# Side-chain swaps in a nanobody against a DUF2283 protein

The target is a bacterial DUF2283 domain-containing protein.

Target sequence: MKSTRLTYDPEGDILYITFGQSTPATGYQLSDQILLRVNPQTQQAAGLMLSNFSIHLQENYDLPLPGLNEEPETKAHLLHILQTAPVNHFLQLTEDQQDVSARLRHPTLQEALVG

Starting nanobody, numbered sequentially along the chain: QVQLVESGGGPVEAGGSLRLSCAASGRTRSILVMAWFRQAPGKEREFLSVLLWKGGSTSIADSVKGRFTMSRDPAKITVYLQMNGLKPEDTAVYYCAADWRLTFDGEGYSTDYADWGQGTQVTVSS

The predicted pose of the binder on its target:
Amino acid sequence: MKSTRLTYDPEGDILYITFGQSTPATGYQLSDQILLRVNPQTQQAAGLMLSNFSIHLQENYDLPLPGLNEEPETKAHLLHILQTAPVNHFLQLTEDQQDVSARLRHPTLQEALVG
Amino acid sequence: QVQLVESGGGPVEAGGSLRLSCAASGRTRSILVMAWFRQAPGKEREFLSVLLWKGGSTSIADSVKGRFTMSRDPAKITVYLQMNGLKPEDTAVYYCAADWRLTFDGEGYSTDYADWGQGTQVTVSS
């Protein structure tokens, strides 16, 4: 039902992902390369910003998400958002000894394109 | 911004095969997606396939799945449409498109693209 919009900035190598209608949203800088936008009224994902996008498509590796520890009162909610649709179509989380990391899901863009 | 040149069209007998090419030039670093469309006389332009340029992932329209495939050559900045089992109904002008954006939902993908090629004619005789 809701559309997804991808917008690529080649100068910054940044992929912007918007889920549904563009609305004001709270930004959570999960790492230097991943920003999650959350609609403050619905508490649902509003978007993602993925820096170094072309590099991740080539070399795909785990990115630590230290920004989750900067938001202790919202960490559980942010993890839920990251682990469910639509965000989990683009990112896969892994845990290693209480550290949370994400990597870009290469076959996920195939799944998103199919629908 | 991005110039697109299709080639490889022409006449072909039913059951035959063709491979279309679309070479991109200009501001090619901006390309997020490339797509193939076709338009038969008197009909609306039809989406055929889309490819995410940076990763090579593709999606193919149901109407041609199993017969058409899309691929790329990153070194030549070129996408291909391999068409097998061609039918007279496949007769159309085939267009290549590119954009730095893509919108999609459960109904399909965006049909407006920033850059388009001139088209190449495919004519399938019975």

Every complex described here is a model, and every binding outcome is computed from those models rather than measured.

## Trial 1

Swapping W to R at position 100 and G to D at position 106, both in CDR3, improves predicted binding. Binder W100 rests against target T7 and pairs backbone to backbone with target Y8. Arginine gives up the T7 contact, keeps the pairing and adds a hydrogen bond to the Y8 backbone. Binder D106 grazes target M1, where glycine had no lasting contact. The extra bond may explain the gain, though neither swap is tested alone. Both enter the parent sequence, the best design so far.

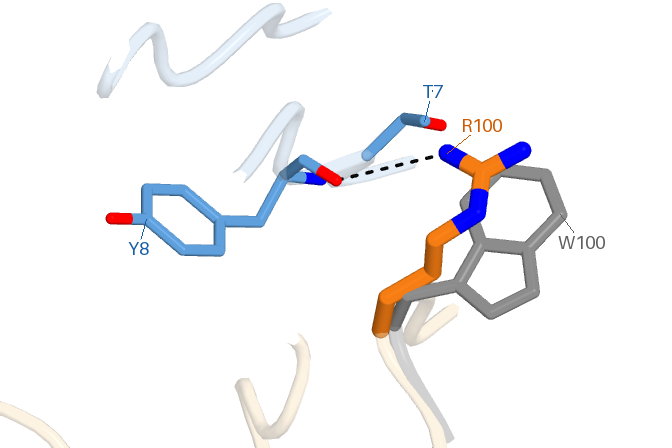
W to R at position 100 beside target T7 and Y8, with the old side chain gray, the new one orange and target residues blue. Dashes in these pictures mark polar contacts in a single prediction; the text goes by what most predictions agree on, which may be fewer bonds.

## Trial 2

K to F at position 54, in CDR2, comes out ahead in the prediction. The lysine lies against target Y8, F53 and L57, and phenylalanine keeps all three while also reaching target S54. An aromatic ring probably suits this hydrophobic patch better than a flexible, charged side chain. Nearby, binder S57 gains a hydrogen bond to the backbone of target L109. The swap is kept.

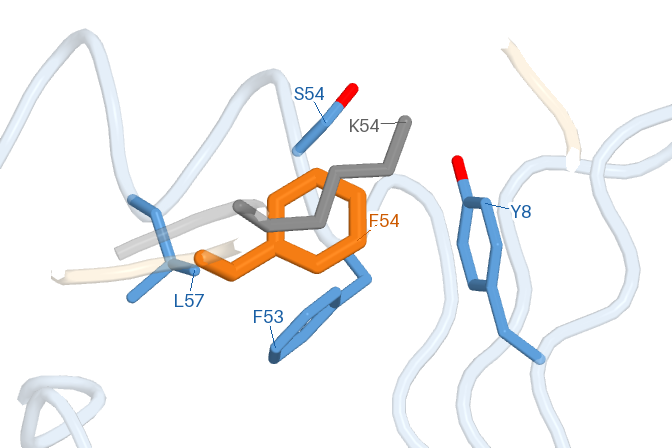
K to F at position 54, with target Y8, F53, S54 and L57.

## Trial 3

With F to I at position 104, in CDR3, predicted binding is essentially unchanged. Isoleucine trades the ring's contacts with target T4, L6 and A112 for one with target L113, while the backbone hydrogen bond to T4 survives. Either hydrophobic side chain seems acceptable here. The parent sequence keeps F104.

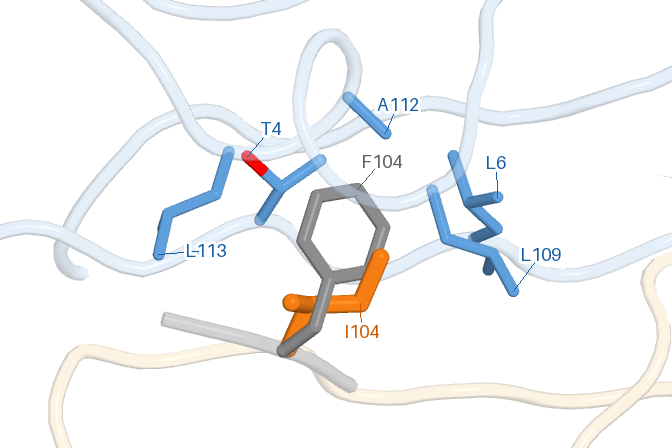
F to I at position 104, with target T4, L6, L109, A112 and L113.

## Trial 4

S to D at position 59, in CDR2, comes out about level. Aspartate touches target L109, as serine does, and adds a hydrogen bond to target Q110. Meanwhile, binder L52 loses target P107, and binder Y109 loses its hydrogen bond to the target L109 backbone. These changes may cancel, and the swap is left out.

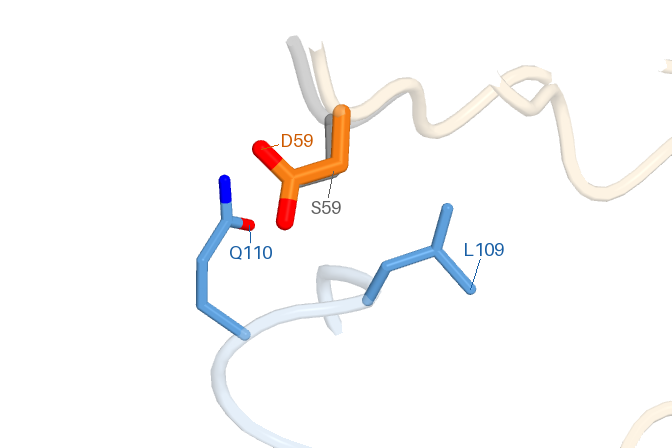
S to D at position 59, with target L109 and Q110.

## Trial 5

F to L at position 54, together with T to V at position 103 in CDR3, sharply reduces predicted binding. Leucine still meets target F53, S54 and L57 but misses Y8, and binder S57 loses its hydrogen bond to target L109. Valine sits against target R5 just as threonine does. The lost ring is the likelier cause, although the two swaps cannot be separated. Both are dropped.

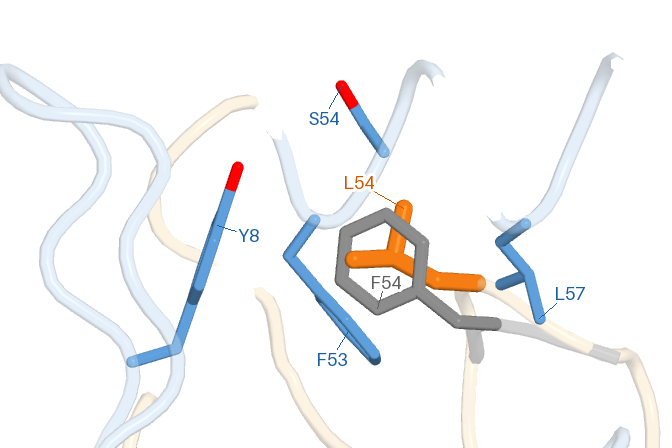
F to L at position 54, with target Y8, F53, S54 and L57.

## Trial 6

Three CDR2 swaps, L to Y at position 52, G to L at position 55 and S to V at position 57, come out behind in the prediction. Position 52 leaves target P107 and L109 for H106, and the new binder L55 leans on target L57 and H106. Valine only brushes target T108 and has no hydroxyl to replace serine's hydrogen bond to L109. A looser hold on this stretch plausibly outweighs the new contacts. The parent sequence stands.

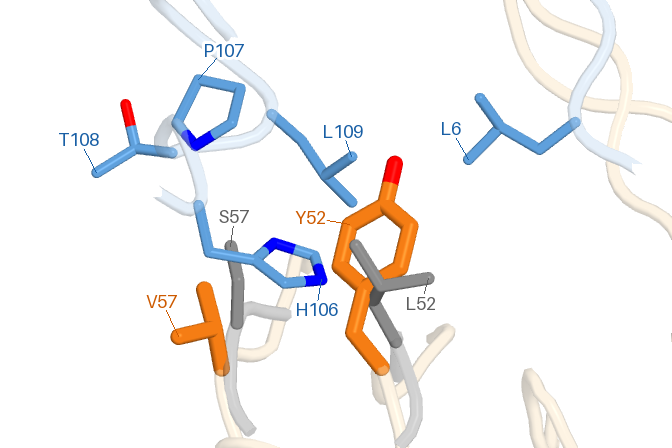
L to Y at position 52 and S to V at position 57, with target L6, H106, P107, T108 and L109.

## Trial 7

Predicted binding stays about the same with T to S at position 58, in CDR2, and F to I at position 104. Threonine and serine both skim target L109, so the missing methyl group seems to matter little. Isoleucine again moves from target L6 and A112 to L113 and keeps the backbone bond with T4. Neither swap is adopted.

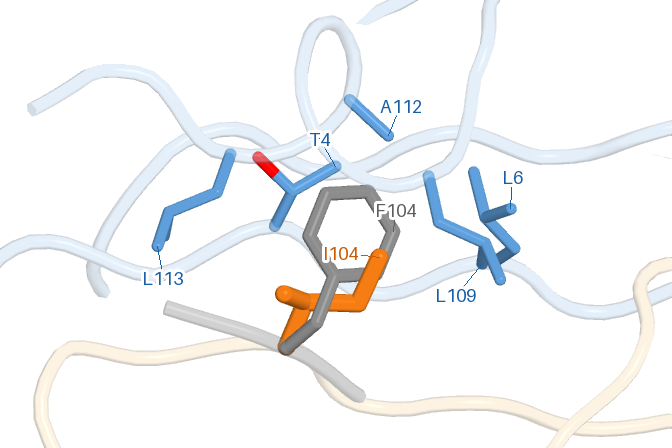
F to I at position 104, with target T4, L6, L109, A112 and L113.

## Trial 8

G to S at position 55 leaves predicted binding effectively unchanged. Serine turns a glancing contact with target H106 into a fuller one. There appears to be room for a small side chain but little reward for it, and glycine stays.

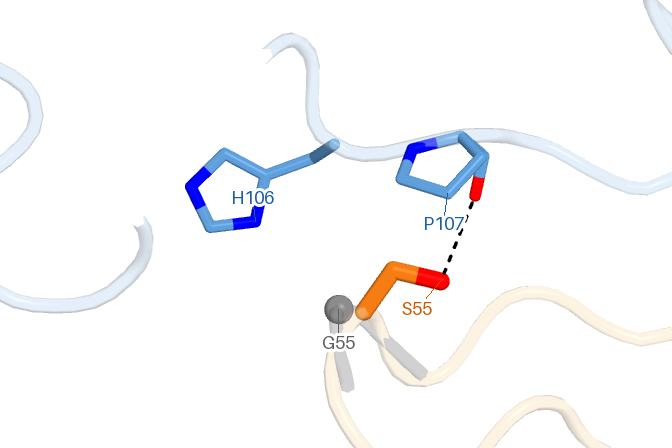
G to S at position 55, with target H106 and P107.

## Trial 9

L to I at position 32 in CDR1, F to W at position 54 and R to I at position 101 in CDR3 together fall far behind in the prediction. Binder I32 keeps target Y8 but loses L6, while binder I101 adds target R5 to the existing T7 contact. Tryptophan retains target F53 and L57 and spreads to L15, F90, L104, H106 and P107, but leaves Y8 and S54.

Touching more residues need not mean fitting better, and the larger ring may sit awkwardly here. No single swap can be blamed, and all are discarded.

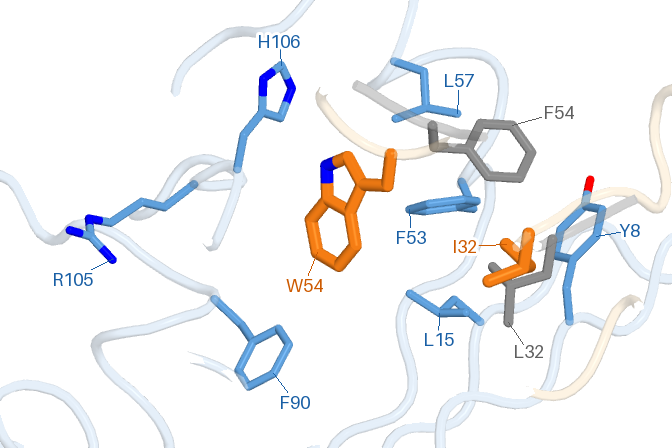
F to W at position 54 and L to I at position 32, with target Y8, L15, F53, L57, F90, R105 and H106.

## Trial 10

T to N at position 58 makes no real difference to predicted binding. Asparagine, like threonine, only grazes target L109, which suggests that this peripheral position tolerates various small polar residues. The parent sequence retains threonine.

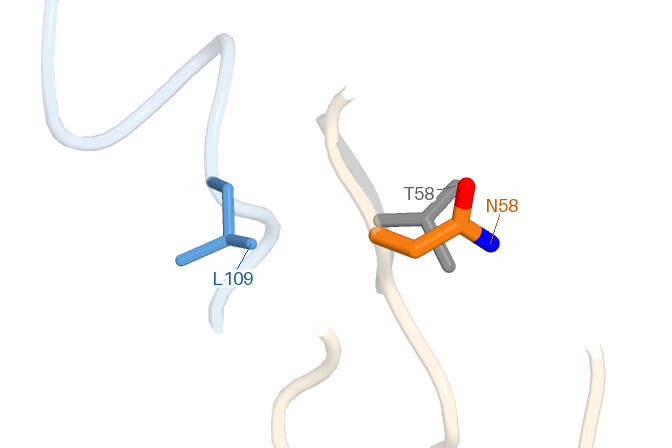
T to N at position 58, with target L109.

## Trial 11

Combining F to K at position 54, T to S at position 58 and D to T at position 105 in CDR3 reduces predicted binding. Lysine returns to target Y8, F53 and L57 without reaching S54. Binder S58 brushes target Q110 as well as L109, and binder T105 adds target M1 to the S3 contact. Since phenylalanine beats lysine on its own in trial 2, that reversal probably accounts for the drop. None of the swaps is kept.

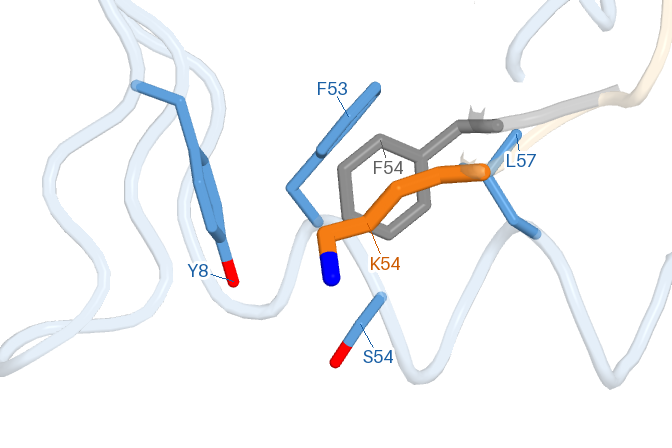
F to K at position 54, with target Y8, F53, S54 and L57.

## Trial 12

L to K at position 52, S to G at position 59 and L to W at position 102 in CDR3 come out far behind in the prediction. This variant has no reliably modeled binding position, so its contacts cannot explain the result. In the parent sequence, binder L52 touches target P107 and L109, binder S59 also touches L109, and binder L102 pairs with the target L6 backbone. A charge on a hydrophobic surface or extra bulk beside the strand could each be disruptive. All three are rejected.

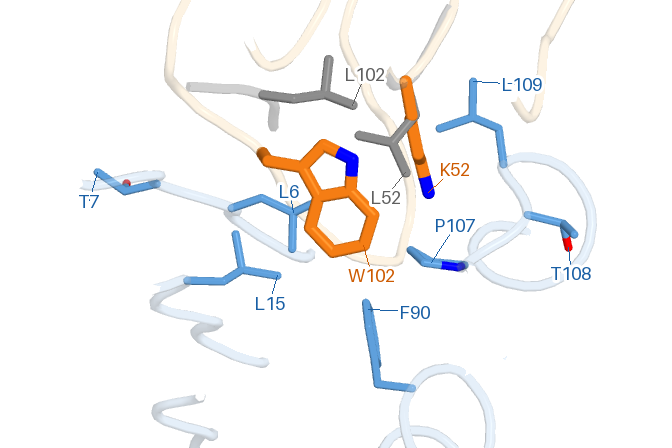
L to W at position 102 and L to K at position 52, laid onto the parent sequence's pose, with target L6, T7, L15, F90, P107, T108 and L109.

## Trial 13

With Y to V at position 109, in CDR3, predicted binding is greatly reduced. The tyrosine lies against target L109 and L113 and hydrogen-bonds to the L109 backbone, whereas valine makes no lasting contact and is probably too short. That bond disappears without penalty in trials 3, 4 and 7, so the ring's reach seems the greater loss. Tyrosine stays.

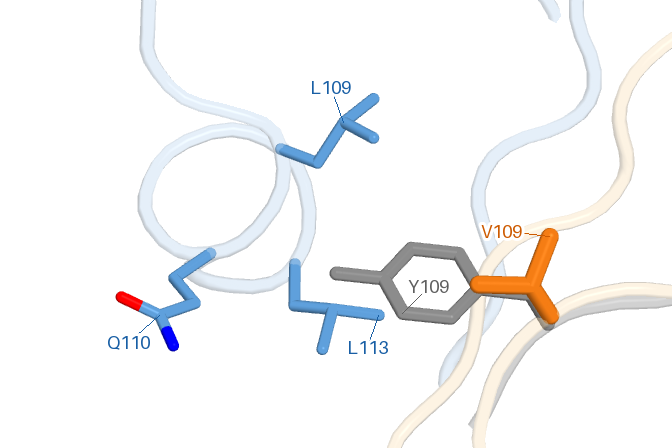
Y to V at binder position 109, with target L109, Q110 and L113.

## Trial 14

R to E at position 101, F to I at position 104 and D to T at position 105 come out ahead in the prediction. Glutamate keeps the contact with target T7 and forms a salt bridge with target R5, replacing a like charge with an opposite one. Binder I104 again shifts to target L113, and binder T105 only skims target K2, S3 and L113. Isoleucine alone is neutral in trial 3, so the salt bridge is the likeliest source of the gain, though it is never isolated. All three join the parent sequence.

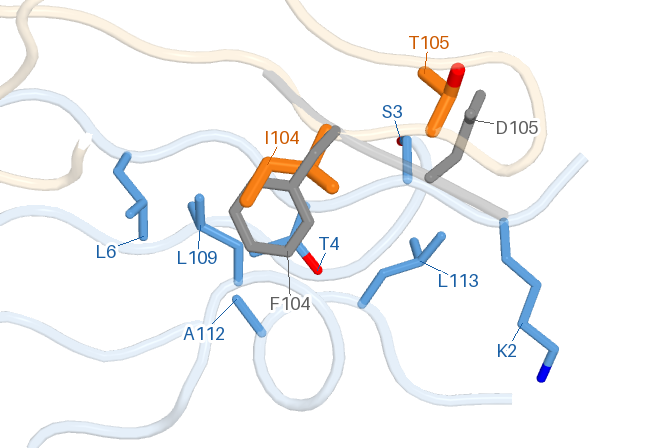
F to I at position 104 and D to T at position 105, with target K2, S3, T4, L6, L109, A112 and L113.

## Trial 15

Predicted binding is reduced by R to E at position 29 in CDR1, T to S at position 105 and D to F at position 106. Binder R29 hydrogen-bonds to the backbone of target P10, while glutamate merely brushes Y8 and P10. Binder S105 settles against target S3 and binder F106 against target M1. Binder R100 also loses its extra bond to the target Y8 backbone. The missing hydrogen bonds may outweigh the new contacts, and the swaps are dropped.

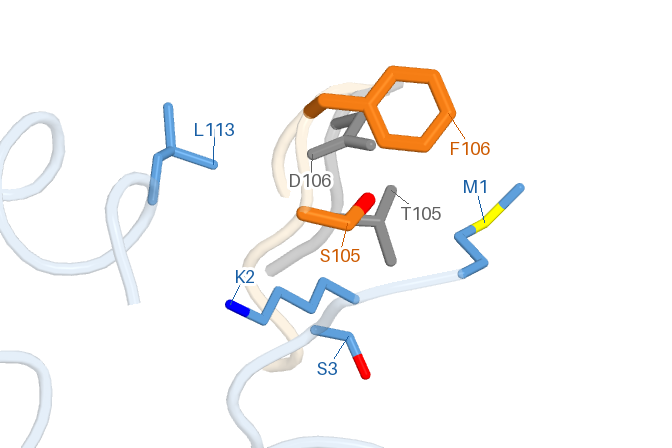
T to S at position 105 and D to F at position 106, with target M1, K2, S3 and L113.

## What this target wants

The best design comes from trial 14 and is far ahead of the start in predicted binding. It carries F54, R100, E101, I104, T105 and D106.

Final sequence: QVQLVESGGGPVEAGGSLRLSCAASGRTRSILVMAWFRQAPGKEREFLSVLLWFGGSTSIADSVKGRFTMSRDPAKITVYLQMNGLKPEDTAVYYCAADRELTITDEGYSTDYADWGQGTQVTVSS

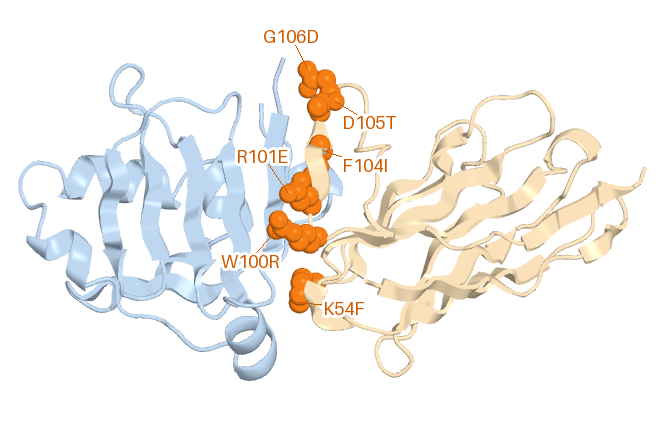
The final complex, with the target pale blue, the binder pale orange and side chains that differ from the start as orange spheres.

The predictions favor a CDR3 that runs along the target's N-terminal strand, with binder positions 100, 102 and 104 pairing with the backbones of target Y8, L6 and T4. The best design has arginine at 100 for an extra hydrogen bond and glutamate at 101 opposite target R5, while 104 accepts phenylalanine or isoleucine. In CDR1, binder R27 forms a salt bridge with target E11, R29 bonds to the target P10 backbone, and L32 covers target L6 and Y8.

On the hydrophobic surfaces, the predictions favor phenylalanine at binder position 54, against target Y8, F53 and L57, and tyrosine at binder position 109, against target L109. Binder L52 and S57 also hold target L109, through hydrophobic contact and a hydrogen bond. Small polar swaps at 55, 58 and 59 change little.

The clearest things to avoid are valine at 109 and lysine at 54. Leucine or tryptophan at 54, lysine or tyrosine at 52, valine at 57 and tryptophan at 102 also look unfavorable in the predictions, though each is seen only alongside other swaps.